Designing a nanobody against a Delftia phage tail assembly chaperone

How does a binder cover nonpolar surface when charged groups, which are costly to strip of water, lie right beside it? This site on a phage tail assembly chaperone from Delftia poses that problem, mixing alanine, methionine and proline with glutamate and arginine across a helix and its neighboring loops.

Target sequence: MLSNSGAWTLNEAAAWATVRADRDRRIAACDWRVTRAQEEGRRLEPEWMAYRQALRDITDQPDPLTIVWPTPPA

Starting nanobody: QWQLVESGGGLVQAGGSLRLSCTASGFPASKYWTGWYRQTAGNEREWVAFISPKGDPDYADSVKGRFTISRDNAKNTVYLQMNSLKPEDTAVYYCAALEVYYGLRFHWGQGTPVTVSS

Folding the sequences together gives this model.
């Protein structure tokens, strides 16, 4: 009897851990823009602030298997 | 569809105050980063102030302490209170809303001119 959702045996905590790791990688990929803005004595652009905040809030979505990721600015 | 309409611009003497309004239609402003850019002739638009969906404001350094952004969700309207105005604040002020899911997009108003005389 193996109708088991083996691909679905990831517990919710493990699925969220994968989402958080991906979120952290995406945040890290644009950290240099924050450092550059600081070095230039200016505030980060609103579109990058909004993108990064959407990433920080990614776990507000209800299902870790159907995450809608925000689009990074150009 | 999505529309943003600014009002409240005009002529004011240096040291004076103005309050800009931006009324959104077709979408709830509370779900998006919304705020203000400004532009002088021959220059790129520069951001001024934005408010997050959670209601957290942020400001460009040139206006911090003088300008205050706020939102009235019942009226679907974002306000920019501009105090201690300087001639260098003279610009066309644009309301903007940022859509970051399903493609990054800026939605702009038509602009409201502000002139600060010395």
């Amino acid at each position: 009897m193996l109708s088991n959702s083996g691909a679905w045996t990831l517990n919710e905590a493990a699925a969220w851990a994968t989402v958080r790791a991906d979120r952290d990688r995406r945040i890290a990929a644009c950290d240099w823009r924050v450092t550059r803005a600081q070095e230039e004595g200016r505030r980060l652009e609103p579109e990058w602030m909004a993108y990064r905040q959407a990433l920080r809030d990614i776990t507000d979505q209800p299902d870790p298997l159907t995450i809608v990721w925000p689009t990074p600015p150009a | 569809q999505w529309q943003l309409v600014e009002s409240g611009g005009g002529l004011v003497q240096a040291g004076g105050s103005l309050r800009l309004s931006c009324t959104a239609s077709g979408f709830p402003a509370s779900k998006y980063w919304t705020g203000w850019y400004r532009q002088t002739a021959g220059n790129e638009r520069e951001w001024v102030a934005f408010i997050s969906p959670k209601g957290d404001p942020d400001y460009a350094d040139s206006v911090k302490g003088r300008f205050t952004i706020s939102r009235d969700n019942a009226k679907n309207t974002v306000y920019l209170q501009m105090n201690s105005l300087k001639p260098e604040d003279t610009a066309v002020y644009y309301c903007a809303a940022l859509e970051v899911y399903y493609g990054l997009r800026f939605h702009w108003g038509q602009g409201t001119p502000v002139t600060v005389s010395s």

Residues are numbered sequentially along each chain, not by an antibody scheme. All structures and binding effects here are computed predictions, not laboratory measurements. Each variant is built on the best design so far and compared with it.

In the F106Y variant, the binder's predicted hold on the target is about the same. F106, in the CDR3 loop, rests against target E47, and tyrosine hydrogen-bonds to that glutamate instead. The bond may only repay the cost of displacing water, and the edit is not kept.

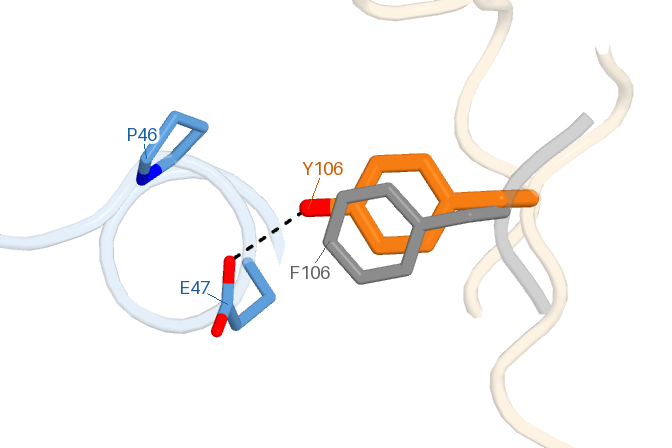
F106Y beside target E47 and P46, with the old side chain gray, the new one orange and target residues blue. Only one of the repeated predictions is pictured each time, with dashes for its possible hydrogen bonds; the text goes by what most predictions agree on, which may be fewer bonds.

With Y101F in place, the binder is predicted to outperform the best design so far. Either ring at this CDR3 position lies against target A54, V68, W69 and P70. The contacts do not change, but a largely nonpolar patch plausibly prefers a ring without a hydroxyl. Y101F is carried forward.

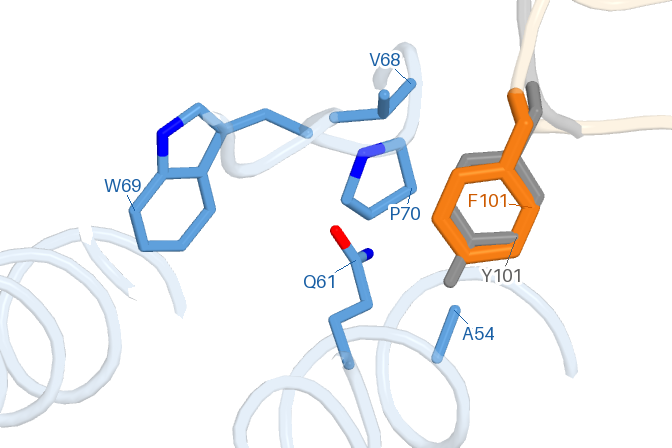
Y101F among target A54, Q61, V68, W69 and P70.

The K54L edit lowers the computed affinity. K54, in CDR2, forms a salt bridge with target D57, which leucine cannot do. That loss may be the cause, though the model cannot place the leucine reliably. Lysine stays.

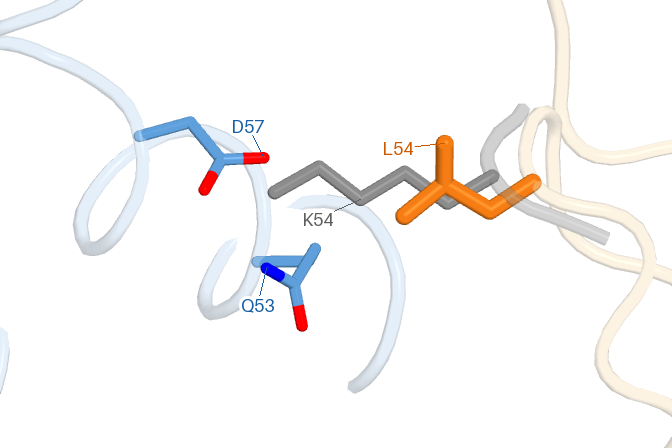
K54L near target Q53 and D57.

For L104F, predicted binding moves upward. In the best design so far, this CDR3 leucine touches only target P73, whereas phenylalanine reaches E47, T71, P72 and P73. Binder Y37 also regains a hydrogen bond to target E47 seen in the starting design. The broad ring appears to bridge the target's helix and its proline-rich tail, and the edit is kept.

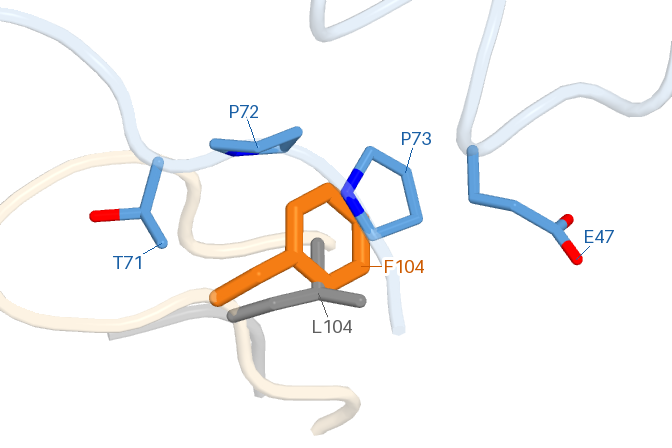
L104F with target E47, T71, P72 and P73.

In modelled binding, the F106I variant is improved. Isoleucine sits against target E47 as the ring did, while binder L98 loses its contact with that residue. The contacts do not explain the gain, though a compact side chain might fit better near the binder's new F104. F106I is carried forward.

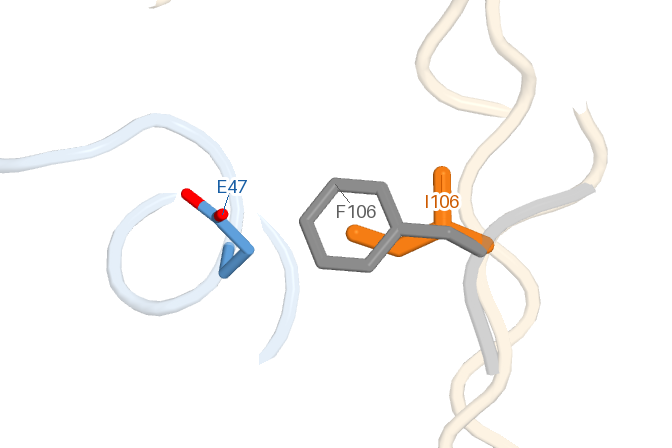
F106I beside target E47.

In the K54R variant, the expected grip on the target is essentially unchanged. Arginine preserves the positive charge and the salt bridge to target D57, so the two side chains seem interchangeable here. The design retains lysine.

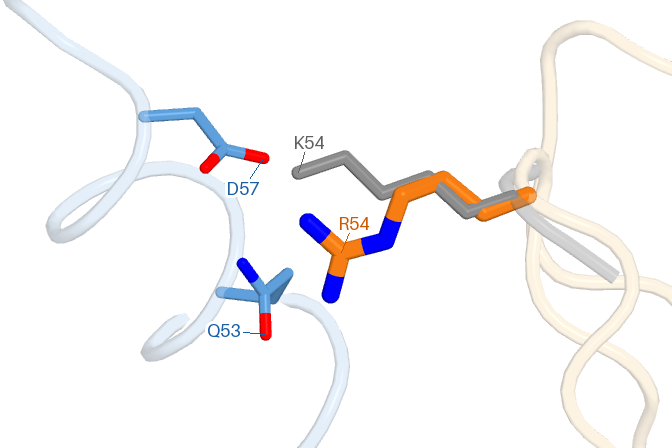
K54R near target Q53 and D57.

With W33P in place, the binder is predicted to fall far below the best design so far. This CDR1 tryptophan covers M49, A50 and Q53 on the target helix, while proline reaches only A50. Binder W47 and D58 also lose target M49, and binder K64 comes near the like charge of target R43. Proline removes a large surface and a backbone NH, which probably unsettles this side of the interface. W33 stays.

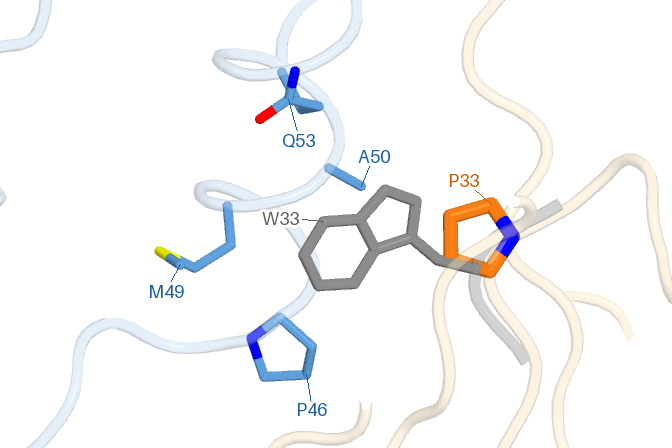
W33P with target P46, M49, A50 and Q53.

The F50L edit sharply decreases the computed affinity. Leucine at this CDR2 position still touches target P46, but binder L98 loses that proline, binder W47 and D58 lose target M49, and binder K64 again approaches target R43. Aromatic faces pair well with proline rings, so F50 may set how the helix is seated. The edit is dropped.

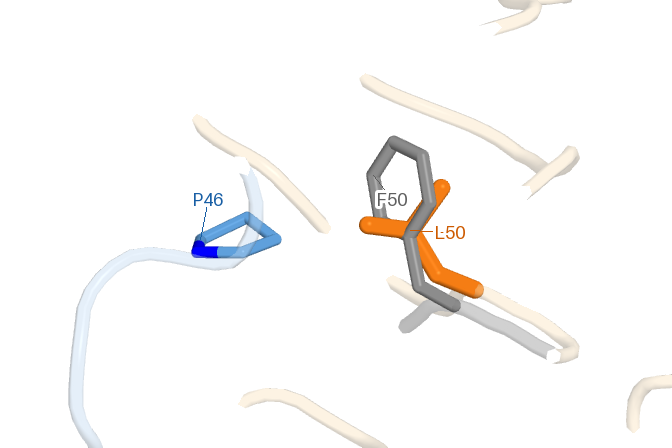
F50L beside target P46.

For Y102N/G103R, predicted binding moves downward. In CDR3, Y102 leans on target V68 and the G103 backbone hydrogen-bonds to target T71, whereas both replacements merely graze T71. Losing the ring or losing glycine's conformational freedom could be responsible, and the pair cannot tell us which. Neither edit is kept.

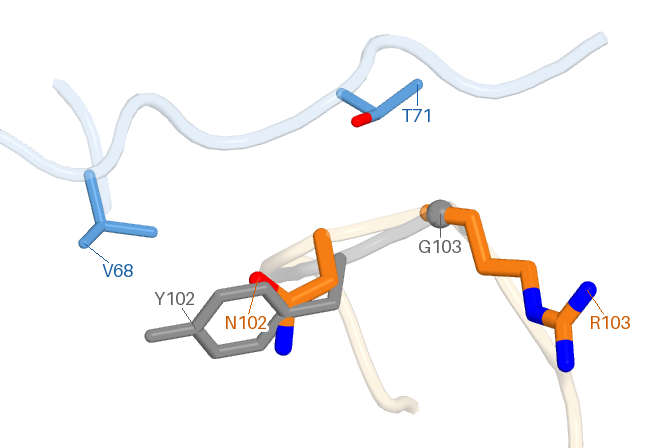
Y102N/G103R with target V68 and T71.

In modelled binding, the Y59Q variant is about level. Either side chain at this CDR2 position only brushes target R43, which suggests a peripheral role. Binder W47 and D58 lose target M49 here too, so that loss alone is unlikely to explain the large drops with W33P and F50L. Y59 stays.

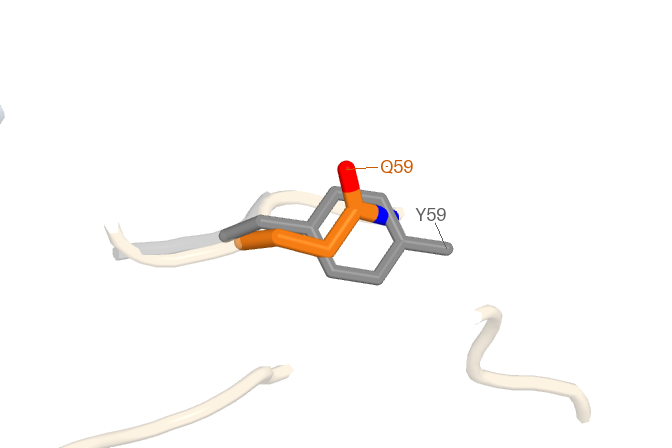
Y59Q, with no target residue close enough to be drawn.

In the K54R/E99Q variant, the binder's predicted hold is stronger. Position 54 gives up its salt bridge to target D57, and position 99, in CDR3, has no lasting target contact before or after, so the contacts offer no explanation. Since K54R alone is neutral, removing the negative charge at 99 may be what helps, but E99Q is never tested by itself. Both edits are carried forward.

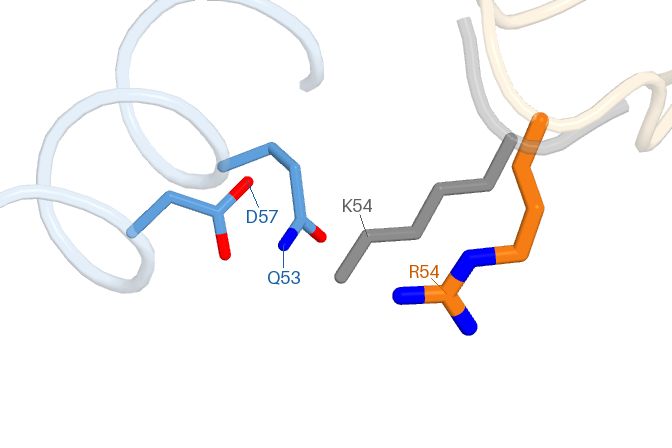
The K54R edit near target Q53 and D57.

With Y102F in place, the binder is predicted to roughly match the best design so far. Both rings rest on target V68, so the hydroxyl appears to contribute little. Tyrosine is retained.

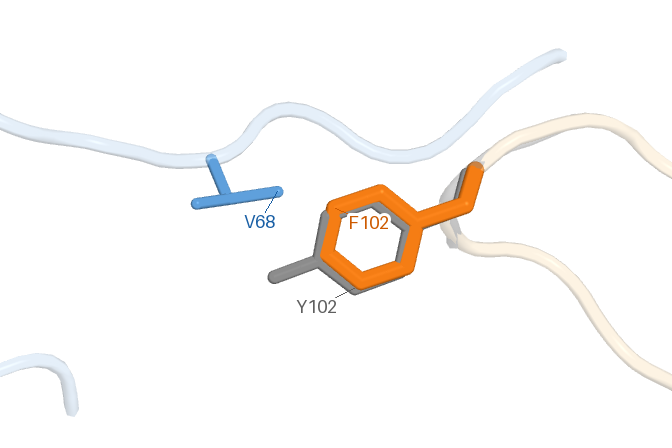
Y102F beside target V68.

The I106L edit reduces the computed affinity. Isoleucine presses against target E47, but leucine hardly reaches it, and new contacts from binder L98 to target E47 and A50 do not compensate. Because the two side chains are isomers, the difference probably lies in shape. I106 stays.

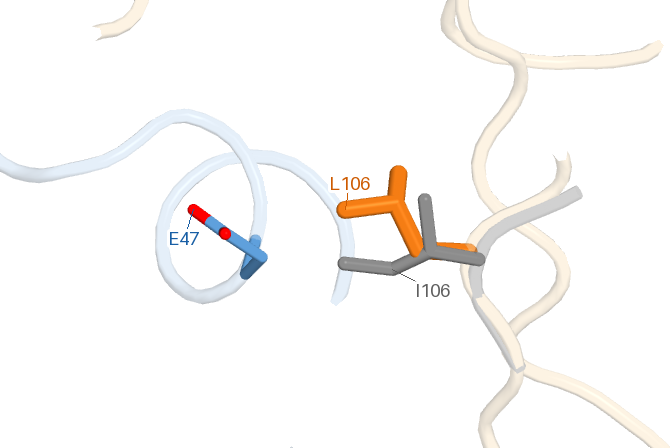
I106L beside target E47.

For F101T, predicted binding declines. Of the ring's four target partners, A54, V68, W69 and P70, threonine keeps only V68. Binder V100 also loses target P70, although binder L98 gains target A50. A short, polar side chain seems unable to cover this patch, and the edit is dropped.

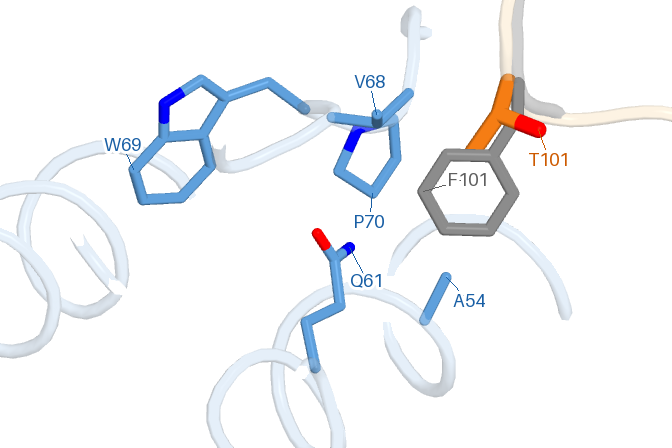
F101T among target A54, Q61, V68, W69 and P70.

In modelled binding, the F104L/I106V variant is impaired. L104 keeps target T71 and P73 but lets go of E47 and P72, and V106 only skims E47. A salt bridge from binder R54 to target D57 appears without rescuing the design. Both edits trim nonpolar surface over the same glutamate, so either may contribute, and neither is kept.

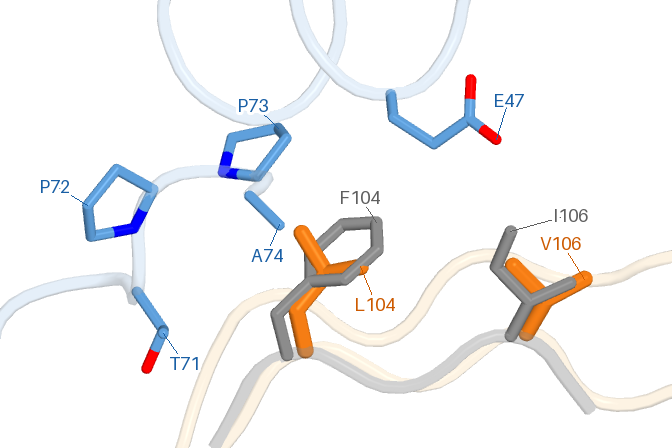
F104L/I106V with target E47 and T71 through A74.

In the F104P variant, the expected grip on the target is far weaker. Proline touches target T71 and P73 but loses E47 and P72, and the backbone hydrogen bond from binder G103 to target T71 disappears. Proline's constrained backbone likely distorts the loop, adding to the cost of the missing ring. The edit is discarded.

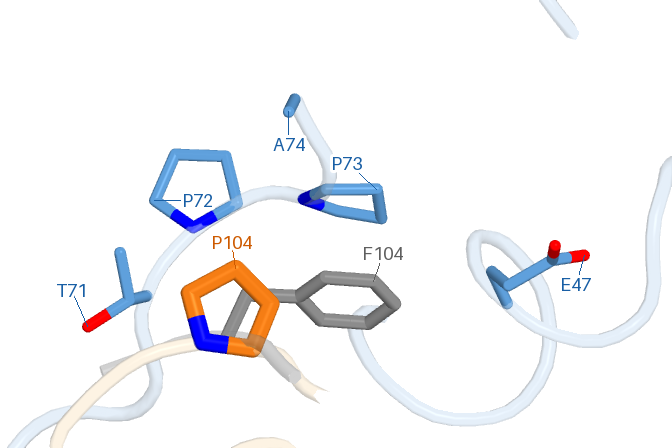
F104P with target E47 and T71 through A74.

With F104Q in place, the binder is predicted to underperform the best design so far. Glutamine lies along target T71, P72 and P73 and adds a hydrogen bond to the T71 backbone, but loses E47. The new bond apparently cannot replace an aromatic face spanning helix and tail, so F104 stays.

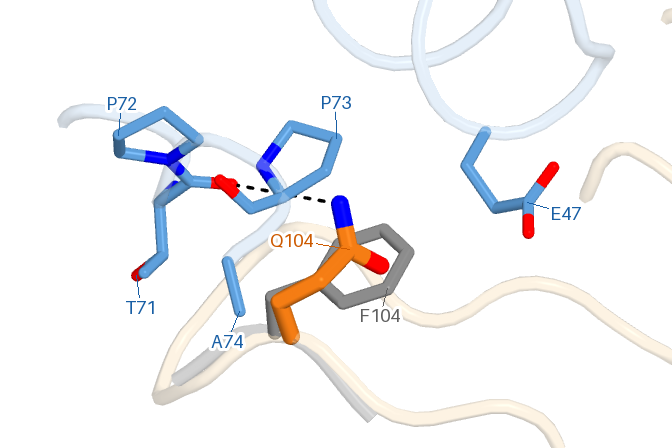
F104Q with target E47 and T71 through A74.

The best design overall carries K54R/E99Q/Y101F/L104F/F106I. It is predicted to bind far better than the starting nanobody, and its interface is modelled with confidence.

Final sequence: QWQLVESGGGLVQAGGSLRLSCTASGFPASKYWTGWYRQTAGNEREWVAFISPRGDPDYADSVKGRFTISRDNAKNTVYLQMNSLKPEDTAVYYCAALQVFYGFRIHWGQGTPVTVSS

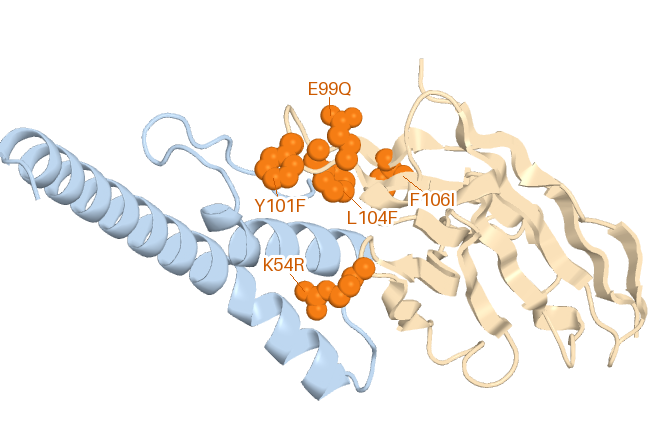
The final complex, with the target pale blue, the binder pale orange and side chains that differ from the start as orange spheres.

The predictions favor a binder that lays aromatic rings on both the helix and the tail of this target. On the helix, binder W33 covers target M49 and A50, and binder F50 meets target P46. Toward the tail, phenylalanine is the best residue tried at binder 101, over target A54 and V68 through P70, and at binder 104, between target E47 and T71 through P73. Binder 102 accepts either tyrosine or phenylalanine, while 106 does best with isoleucine against target E47.

Polar contacts frame this core: backbone hydrogen bonds from binder V100 and G103 to target T71, a hydrogen bond from binder Y37 to target E47, and a salt bridge from binder D58 to target R43. The predictions also favor a positive side chain at binder 54, best as arginine together with glutamine at 99. They disfavor leucine at 54 or 106, smaller replacements for the core rings, and especially proline at 33 or 104 and leucine at 50.